# A nanobody against an Hpt domain-containing protein

The starting design is a nanobody (VHH) that lies across a helix and a neighbouring strand of an Hpt domain-containing protein from Streptosporangiaceae. All structures and changes in binding described here are computational predictions, not experimental observations.

Target sequence: MKFRAEMGIAFEGDLALLEPHLDDLMEQLLAIEDADKAVEDPDITASLASGEAMISMFLDVADLPEAAQKLVAVVRSAIHAIGDGTPGWDELARAVHEQCMAVRPADQALVDA

Starting nanobody: QVQLAETGGGLVQPGGARTLSCAASESIESLLIIGWYRQAPGKPRELVAEIFDDEPRPYGDSLKGRFTISRDNAANTVNLQMNNLAPEDTALYYCNAYKFDDYTLLQYWGQGTQVTVSS

Predicted structure:
């Protein structure tokens, strides 16, 4: 079953570094998509002025709770994969756990749009 | 609206053990993902363990086999058993949980409990 999933994250620190760090985050999401057939079409929409981003994807999993678990695991894996080698990331990503998350059946998302 | 309260922190000697408890203001059976995080001074907050439904998931190779997360439905707590503690385990430990509100997952954090491992 396919679910539309999204997570909002807020960043703190030097927001001038946000855009290149979001590019690194997108690279990690694409690598996860290549490695995990359950993960499809990851995307990031960001407000650089406010330091906020929305991460979205489709997840092909059994049910809603599994989709929620998968969303969290994918985003956390991507954020941690950037980690140790990226200047300023630790300061910027400190708020990664703050968010609205939404997970719904993909056909339900099309009806609402 | 969900309030999380951590207990069980304190001073522990190296090699010692401690159990942290996270109590919720409503049934933990209504919470989807419950986890423990820690933050040491000068370090980012890191996930220690989480439980989804009844499936515990410890994080990090150095934490495997030392830290165990479990759900106690009768006490309405999620517990973190920590064994063979070392000074590098000194941190503020936070409870975290998610709950569905329709298709939205709302996130809740506790205030944290300090664990200090001293020589």
């Amino acid at each position: 079953m396919k679910f539309r999933a999204e997570m909002g994250i807020a960043f703190e620190g030097d927001l001038a570094l946000l855009e290149p760090h979001l590019d690194d985050l997108m690279e990690q999401l694409l690598a996860i998509e290549d490695a995990d057939k359950a993960v499809e079409d990851p995307d990031i929409t960001a407000s650089l002025a406010s330091g906020e981003a929305m991460i979205s994807m489709f997840l092909d999993v059994a049910d809603l709770p599994e989709a929620a678990q998968k969303l969290v695991a994918v985003v956390r894996s991507a954020i941690h994969a950037i980690g140790d080698g990226t200047p300023g990331w630790d300061e910027l990503a400190r708020a990664v756990h703050e968010q609205c998350m939404a997970v719904r059946p993909a056909d339900q998302a099309l009806v609402d749009a | 609206q969900v309030q999380l309260a951590e207990t069980g922190g304190g001073l522990v000697q190296p090699g010692g053990a401690r159990t942290l408890s996270c109590a919720a203001s409503e049934s933990i059976e209504s919470l989807l993902i419950i986890g423990w995080y820690r933050q040491a001074p000068g370090k980012p907050r890191e996930l220690v363990a989480e439980i989804f439904d009844d499936e515990p998931r410890p994080y990090g190779d150095s934490l495997k086999g030392r830290f165990t997360i479990s759900r106690d439905n009768a006490a309405n707590t999620v517990n973190l058993q920590m064994n063979n503690l070392a000074p590098e385990d000194t941190a503020l430990y936070y409870c975290n949980a998610y709950k569905f509100d329709d298709y939205t997952l709302l996130q809740y954090w506790g205030q944290g409990t300090q664990v200090t491992v001293s020589s």

Numbering runs sequentially along each chain and follows no antibody scheme. Along the target helix, the nanobody's CDR1 sets Leu32 against Pro65 and Ile33 against Val72, while in CDR2 Phe52 rests on Gln69 and Glu50 forms a salt bridge with Arg76.

In CDR3, Phe100 covers target Leu64 and Ala68, and Tyr98 and Leu105 flank target Met101. Tyr103 lies against target Leu64, Val103, Arg104 and Pro105. Main-chain hydrogen bonds join Tyr103 to Val103 and Leu105 to Met101.

Edits always refer to the nanobody. Each variant is made from and compared with the template, the best design so far, and its edits are kept only if it ranks better.

## The CDR contacts with helix and strand

Ile33His/Tyr98Phe ranks far worse than the starting design. The model cannot place this variant reliably, so its contacts are unknown. Histidine brings a polar ring to the spot where isoleucine met target Val72, a plausible mismatch, while phenylalanine removes the hydroxyl from the ring beside target Met101.

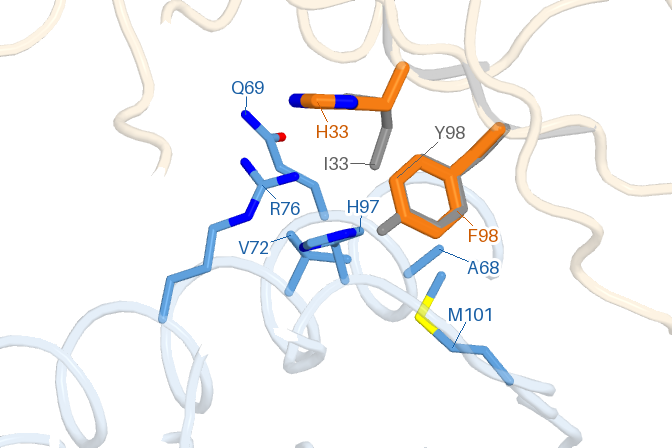
Ile33His/Tyr98Phe overlaid on the earlier pose near target Val72 and Met101, with old side chains gray, new ones orange and target residues blue. In every panel, a dashed line is a polar contact in that particular model; only those that persist from model to model count as bonds in the text.

With Phe52Tyr/Leu105Ile, the modelled interface deteriorates. The ring that rested on target Gln69 gains a hydroxyl, and the side chain against target Met101 now branches closer to the backbone. Both edits are conservative, and with the pose uncertain, no contact explains the loss.

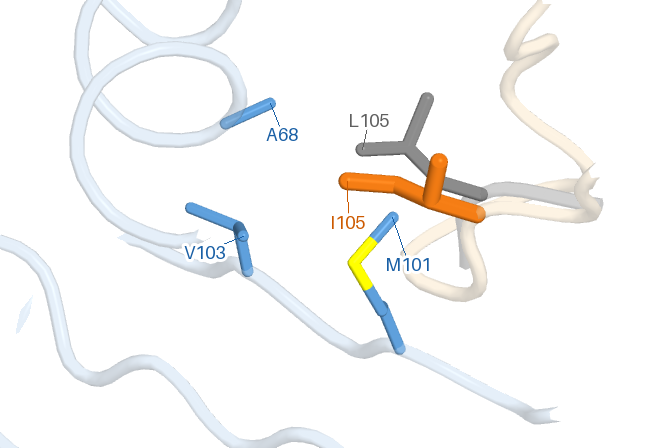
Leu105Ile with target Ala68, Met101 and Val103.

Phe52Arg/Leu105Phe also scores below the template. A flexible cation replaces the ring on target Gln69, and a bulky ring replaces the leucine on target Met101. Either could disturb the fit, but again no dependable pose emerges.

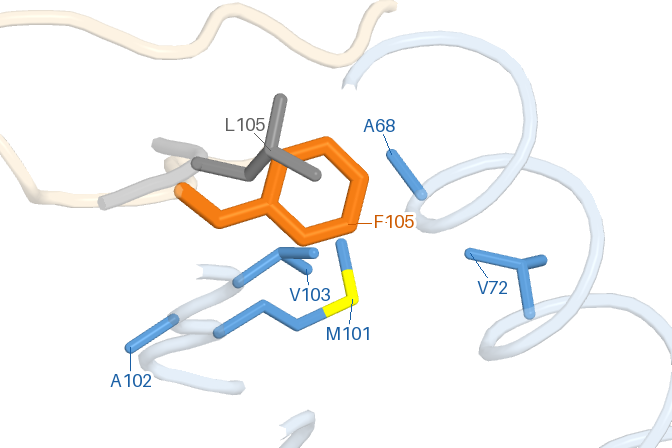
Leu105Phe overlaid on the earlier pose, with target Ala68, Val72 and Met101.

Tyr103Lys/Gln107Lys ranks far worse, and its placement is unresolved. Gln107 only grazed target Glu98, whereas Tyr103 spanned target Leu64 and the strand from Val103 to Pro105. Losing that broad ring is the likelier cause, since lysine offers little flat surface and brings positive charge toward target Arg104.

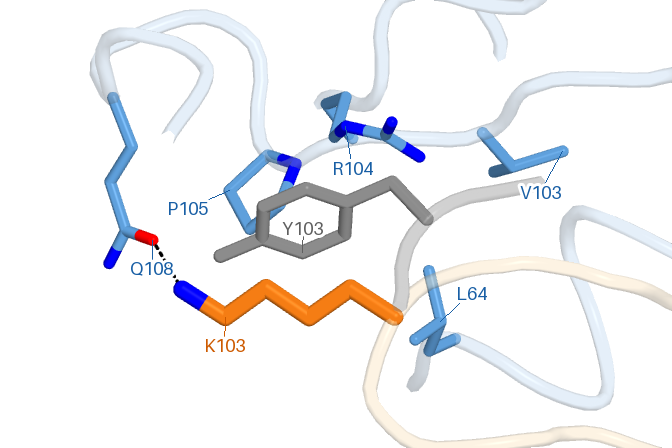
Tyr103Lys with target Leu64, Val103, Arg104 and Pro105.

## CDR3 and the target strand

Phe100Leu/Thr104Ile ranks better and becomes the template. Leu100 keeps target Leu64 and exchanges Ala68 for Pro65. Ile104 settles against target Ala102, which threonine only brushed. In CDR1, Leu32 and Ile33 both gain contact with target Gln69, and Leu32 adds a hydrogen bond to it involving the backbone. The smaller residue at 100 may let the loops seat more closely, though the two edits share the credit.

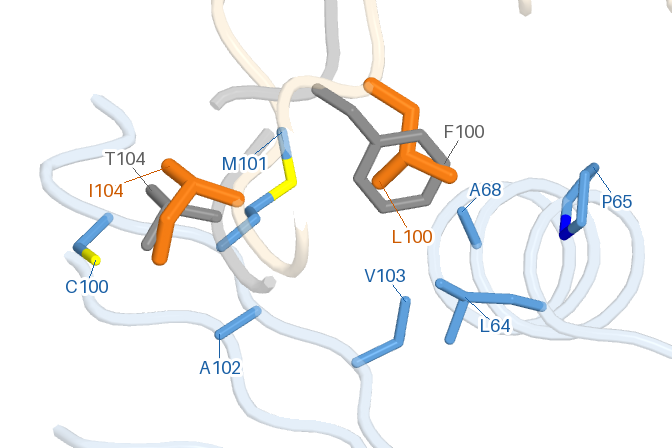
Phe100Leu/Thr104Ile with target Leu64, Pro65, Ala68 and Ala102.

Ile33Ser/Leu105Ile scores below this new template. Ile105 preserves leucine's contacts, including the main-chain bond to target Met101, and also reaches target Val72. Ser33, however, gives up target Gln69 and Val72 for a glancing approach to Arg76, and neighbouring Leu32 loses both Pro65 and its hydrogen bond to Gln69. The contacts point to the small, polar serine as the probable liability.

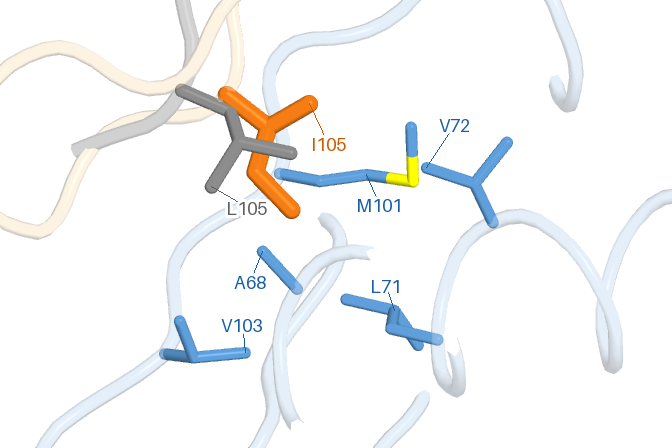
Leu105Ile with target Ala68, Val72 and Met101.

The modelled interface deteriorates sharply with Tyr103Leu/Ile104Leu. Leu103 retains the main-chain bond to target Val103 and contact with Arg104. It loses tyrosine's packing against Leu64, Val103 and Pro105, along with a hydrogen bond to target Gln108 present in this template. Leu104 also draws away from target Ala102. Backbone pairing alone appears insufficient when the side chains cover so little.

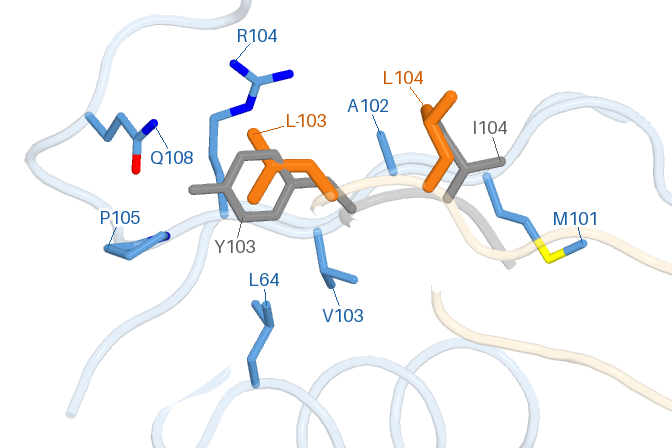
Tyr103Leu/Ile104Leu with target Leu64, Ala102, Val103, Arg104 and Pro105.

## The surroundings of target Arg76 and Leu64

Phe52Asp/Tyr98Arg ranks worse. In the template, Tyr98 hydrogen-bonds to target Arg76 and Glu98. Arg98 makes a salt bridge with that glutamate and still touches target Met101, but its charge lies close to Arg76, where repulsion may offset the gain. Asp52 keeps target Gln69 but loses the contact phenylalanine had with Ala73.

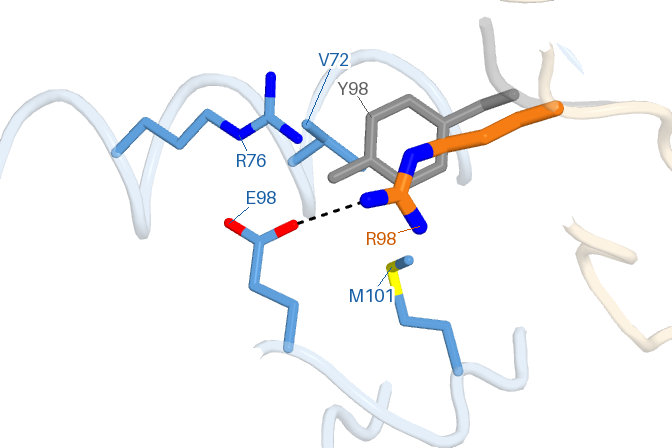
Tyr98Arg with target Val72, Arg76, Glu98 and Met101.

Leu32Asn/Tyr103Lys scores far below the template and yields no trustworthy pose. Asparagine puts a polar amide where leucine lay against target Pro65 and Gln69, and lysine again removes the ring from the target strand. Both lysine variants at 103 fare badly with different partner edits, which strengthens the suspicion on that position.

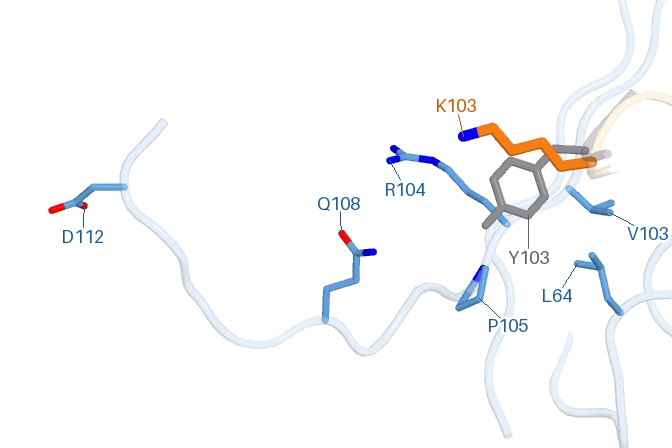
Tyr103Lys with target Leu64, Val103, Arg104, Pro105 and Gln108.

Leu100Arg/Tyr103Trp likewise ranks far worse, with its position on the target uncertain. Arginine brings charge to the nonpolar patch at target Leu64 and Pro65. Tryptophan is aromatic but larger than tyrosine and lacks its hydroxyl. The arginine could account for the loss, so this says little about tryptophan alone.

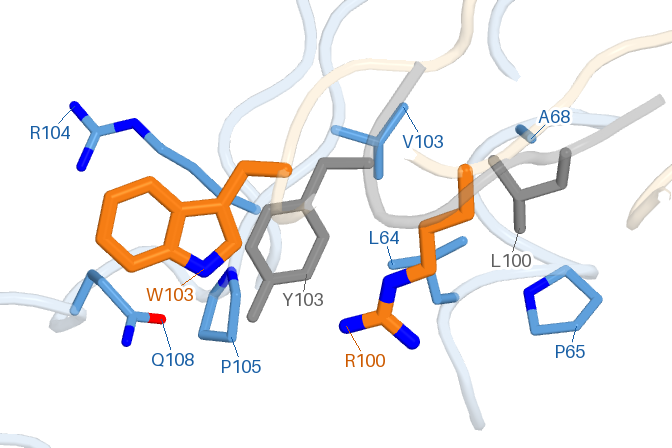
Leu100Arg/Tyr103Trp with target Leu64, Pro65, Val103 and Arg104.

Under Glu50Lys/Gln107Asp, the modelled interface deteriorates greatly, and no reliable pose remains. Lysine replaces the salt-bridge partner of target Arg76 with a like charge, while aspartate puts an acid where glutamine skirted target Glu98. Repulsion is a reasonable inference at both sites, especially at the former salt bridge.

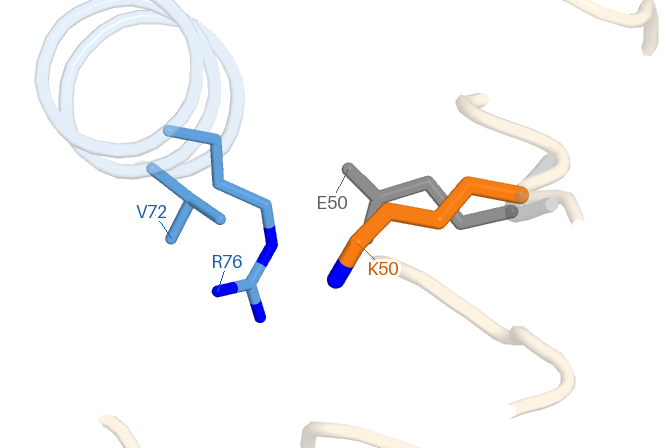
Glu50Lys overlaid on the earlier pose, with target Val72 and Arg76.

## The nonpolar face of the target helix

Tyr98Leu/Leu105Ile improves the modelled interface, and both edits enter the template. Leu98 gives up tyrosine's hydrogen bonds and its contact with target Met101, and lies against target Val72 instead. Ile105 keeps Ala68, Met101 and the main-chain bond. Elsewhere, Leu100 gains target Ala68 and framework Pro44 gains Ala95, while Ile104 loses Ala102.

A nonpolar fit against Val72 seems to be worth more here than the polar bonds it replaces. Leu105Ile also appeared in variants that ranked worse, so its effect may be small or depend on its neighbours.

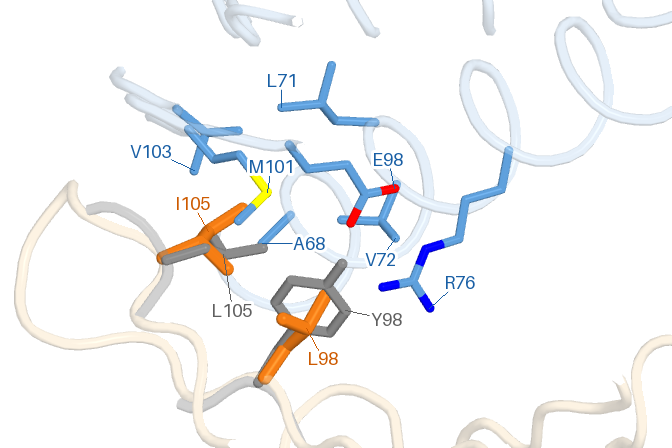
Tyr98Leu/Leu105Ile with target Ala68, Val72, Arg76 and Met101.

Leu98Lys/Leu100Ser ranks far worse, and the model no longer settles on a pose. These edits remove the leucines covering target Val72 and the Leu64, Pro65 and Ala68 patch. Serine is probably too small and polar for that patch, and lysine, like arginine before it, would bring positive charge near target Arg76.

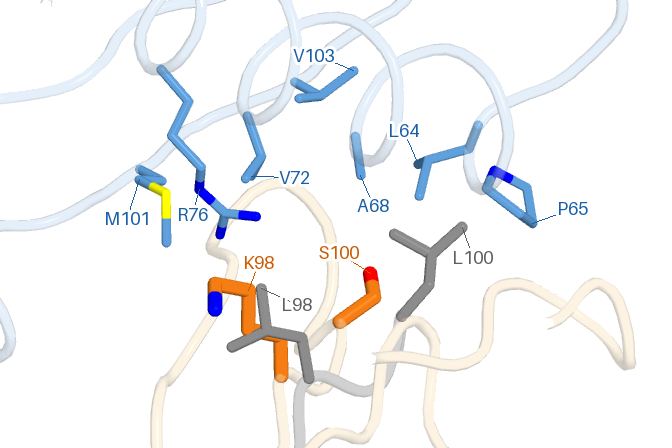
Leu98Lys/Leu100Ser with target Leu64, Pro65, Ala68, Val72 and Arg76.

Leu32Phe/Leu100Phe scores far below the template. Both rings still reach the target, but neither retains Pro65. Phe32 keeps Ala68 and Gln69 without the hydrogen bond, and Phe100 keeps Leu64 and Ala68 while adding Val103. Shape appears to matter as well as hydrophobicity, in keeping with the earlier gain when leucine replaced Phe100.

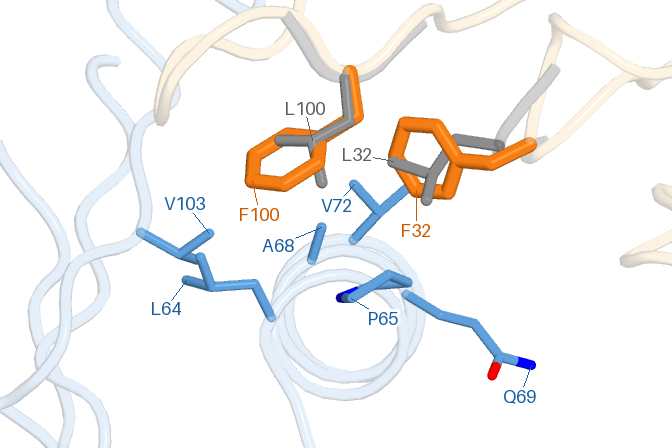
Leu32Phe/Leu100Phe with target Leu64, Pro65, Ala68, Gln69 and Val103.

With Leu32Met/Leu100Asp, the modelled interface deteriorates severely. Met32 holds only target Pro65, Asp100 holds only Leu64, and the nanobody shifts. Ile33 leaves target Val72, and new contacts, including Tyr37 with target Arg76 and Phe52 with Pro65, do not compensate. A carboxylate on a nonpolar patch is a likely contributor, because it must shed water without gaining a charged partner.

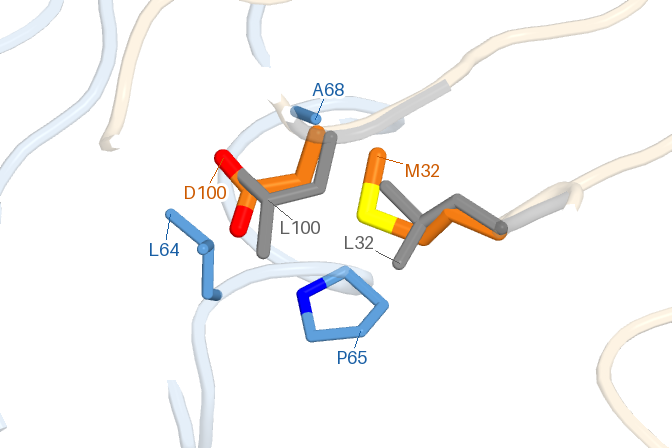
Leu32Met/Leu100Asp with the old binder overlaid on the new pose, beside target Leu64, Pro65 and Ala68.

## CDR2 and the rim of the interface

Asp53Gly/Glu55Gln scores above the template and replaces it. Residue 53 only skims target Gln69 before and after, residue 55 has no consistent target contact, and Pro44 loses target Ala95. The contacts do not explain the gain. Removing negative charge near an acidic target, or freeing the loop with glycine, might contribute.

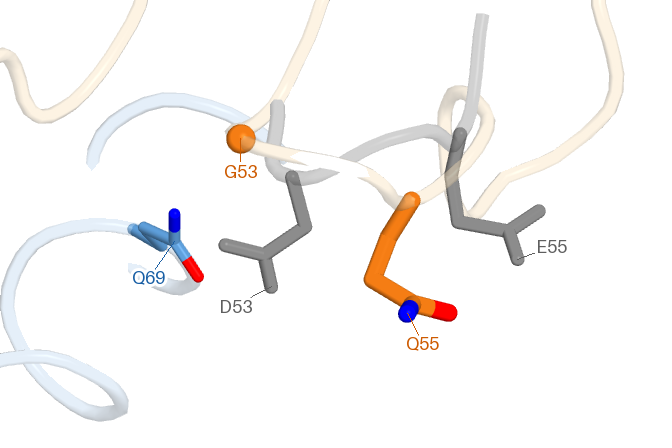
Asp53Gly/Glu55Gln with target Gln69.

Ile33Ser/Asp102Tyr ranks worse. Serine again surrenders target Gln69 and Val72, although Phe52 now reaches Val72. Tyr102 stays as marginal to target Leu64 as aspartate was. The same loss of packing in both Ser33 variants suggests that this position needs nonpolar bulk.

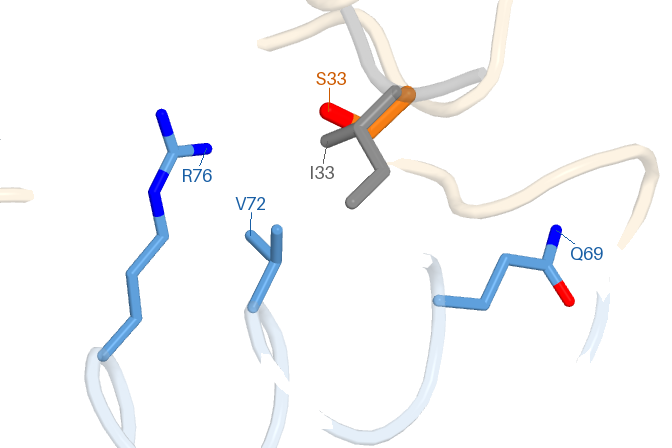
Ile33Ser with target Gln69, Val72 and Arg76.

The modelled interface deteriorates with Tyr59Thr/Leu100Asn. In the template, Tyr59 lies against target Ile32, Asp36, Ala73, Val74 and Ser77, and hydrogen-bonds to Asp36. Threonine loses all of this and merely grazes target His80, while Asn100 has only a faint hold on the Leu64 patch. Framework Glu46 gains a salt bridge with target Arg94, apparently too little to repay the lost packing.

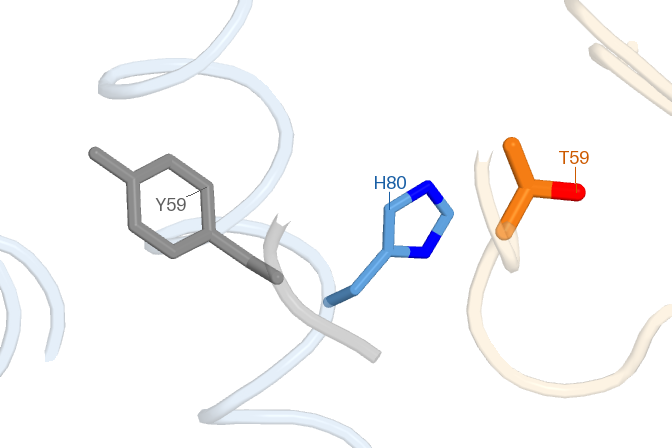
Tyr59Thr with the old binder overlaid on the new pose, beside target His80.

Gly53Asp/Pro58Ala ranks about level with the template, which is retained. The restored aspartate remains peripheral to target Gln69, and alanine loses proline's contact with target Ala73. The pose shifts, with Ile33 leaving Gln69, Asn96 losing its hydrogen bond to target Arg76, and Pro44 gaining target Glu12 and Ala95. Neither Gly53 nor Pro58 seems essential, though their effects could offset each other.

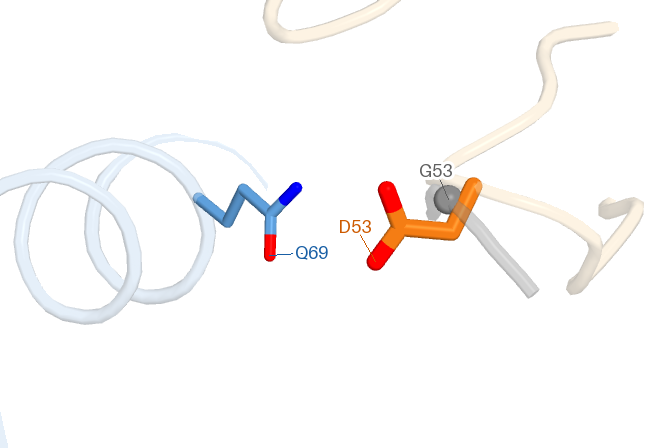
Gly53Asp with target Gln69.

## The complete interface

The best design carries Asp53Gly/Glu55Gln/Tyr98Leu/Phe100Leu/Thr104Ile/Leu105Ile. It ranks far better than the starting design, and its interface is predicted with confidence.

Final nanobody: QVQLAETGGGLVQPGGARTLSCAASESIESLLIIGWYRQAPGKPRELVAEIFGDQPRPYGDSLKGRFTISRDNAANTVNLQMNNLAPEDTALYYCNALKLDDYIILQYWGQGTQVTVSS

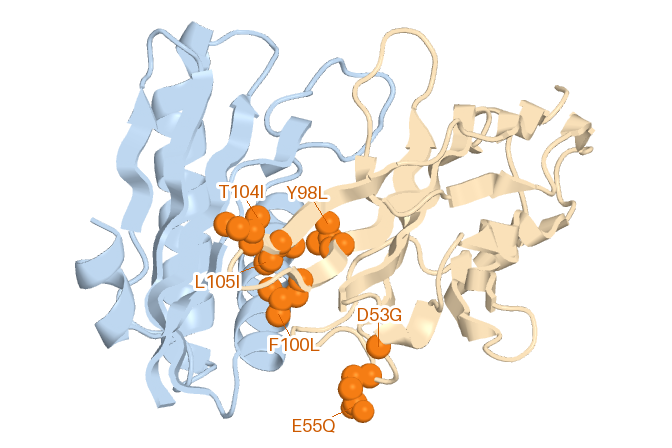
The whole final complex, with the target pale blue, the binder pale orange and side chains that differ from the start as orange spheres.

The predictions favor aliphatic side chains of moderate size along the target helix: Leu32 against Ala68 and Gln69, Ile33 and Leu98 against Val72, Leu100 over Leu64, Pro65 and Ala68, and Ile105 between Ala68 and Met101. They favor tyrosine on either side of this core, with Tyr103 covering the target strand and Tyr59 reaching target Asp36, and they retain Phe52 over target Gln69 and Ala73.

The favored polar contacts are the main-chain bonds from CDR3 to target Met101 and Val103, and the Glu50 salt bridge with target Arg76, supported by hydrogen bonds from Tyr37 and Asn96. Preferences at binder positions 53, 55 and 104 are less certain.

Since every edit was made in a pair, individual assignments remain inferences. Taken together, the predictions favor avoiding positive charge near target Arg76, polar or charged side chains at binder positions 33 and 100, phenylalanines together at 32 and 100, and replacement of Tyr103.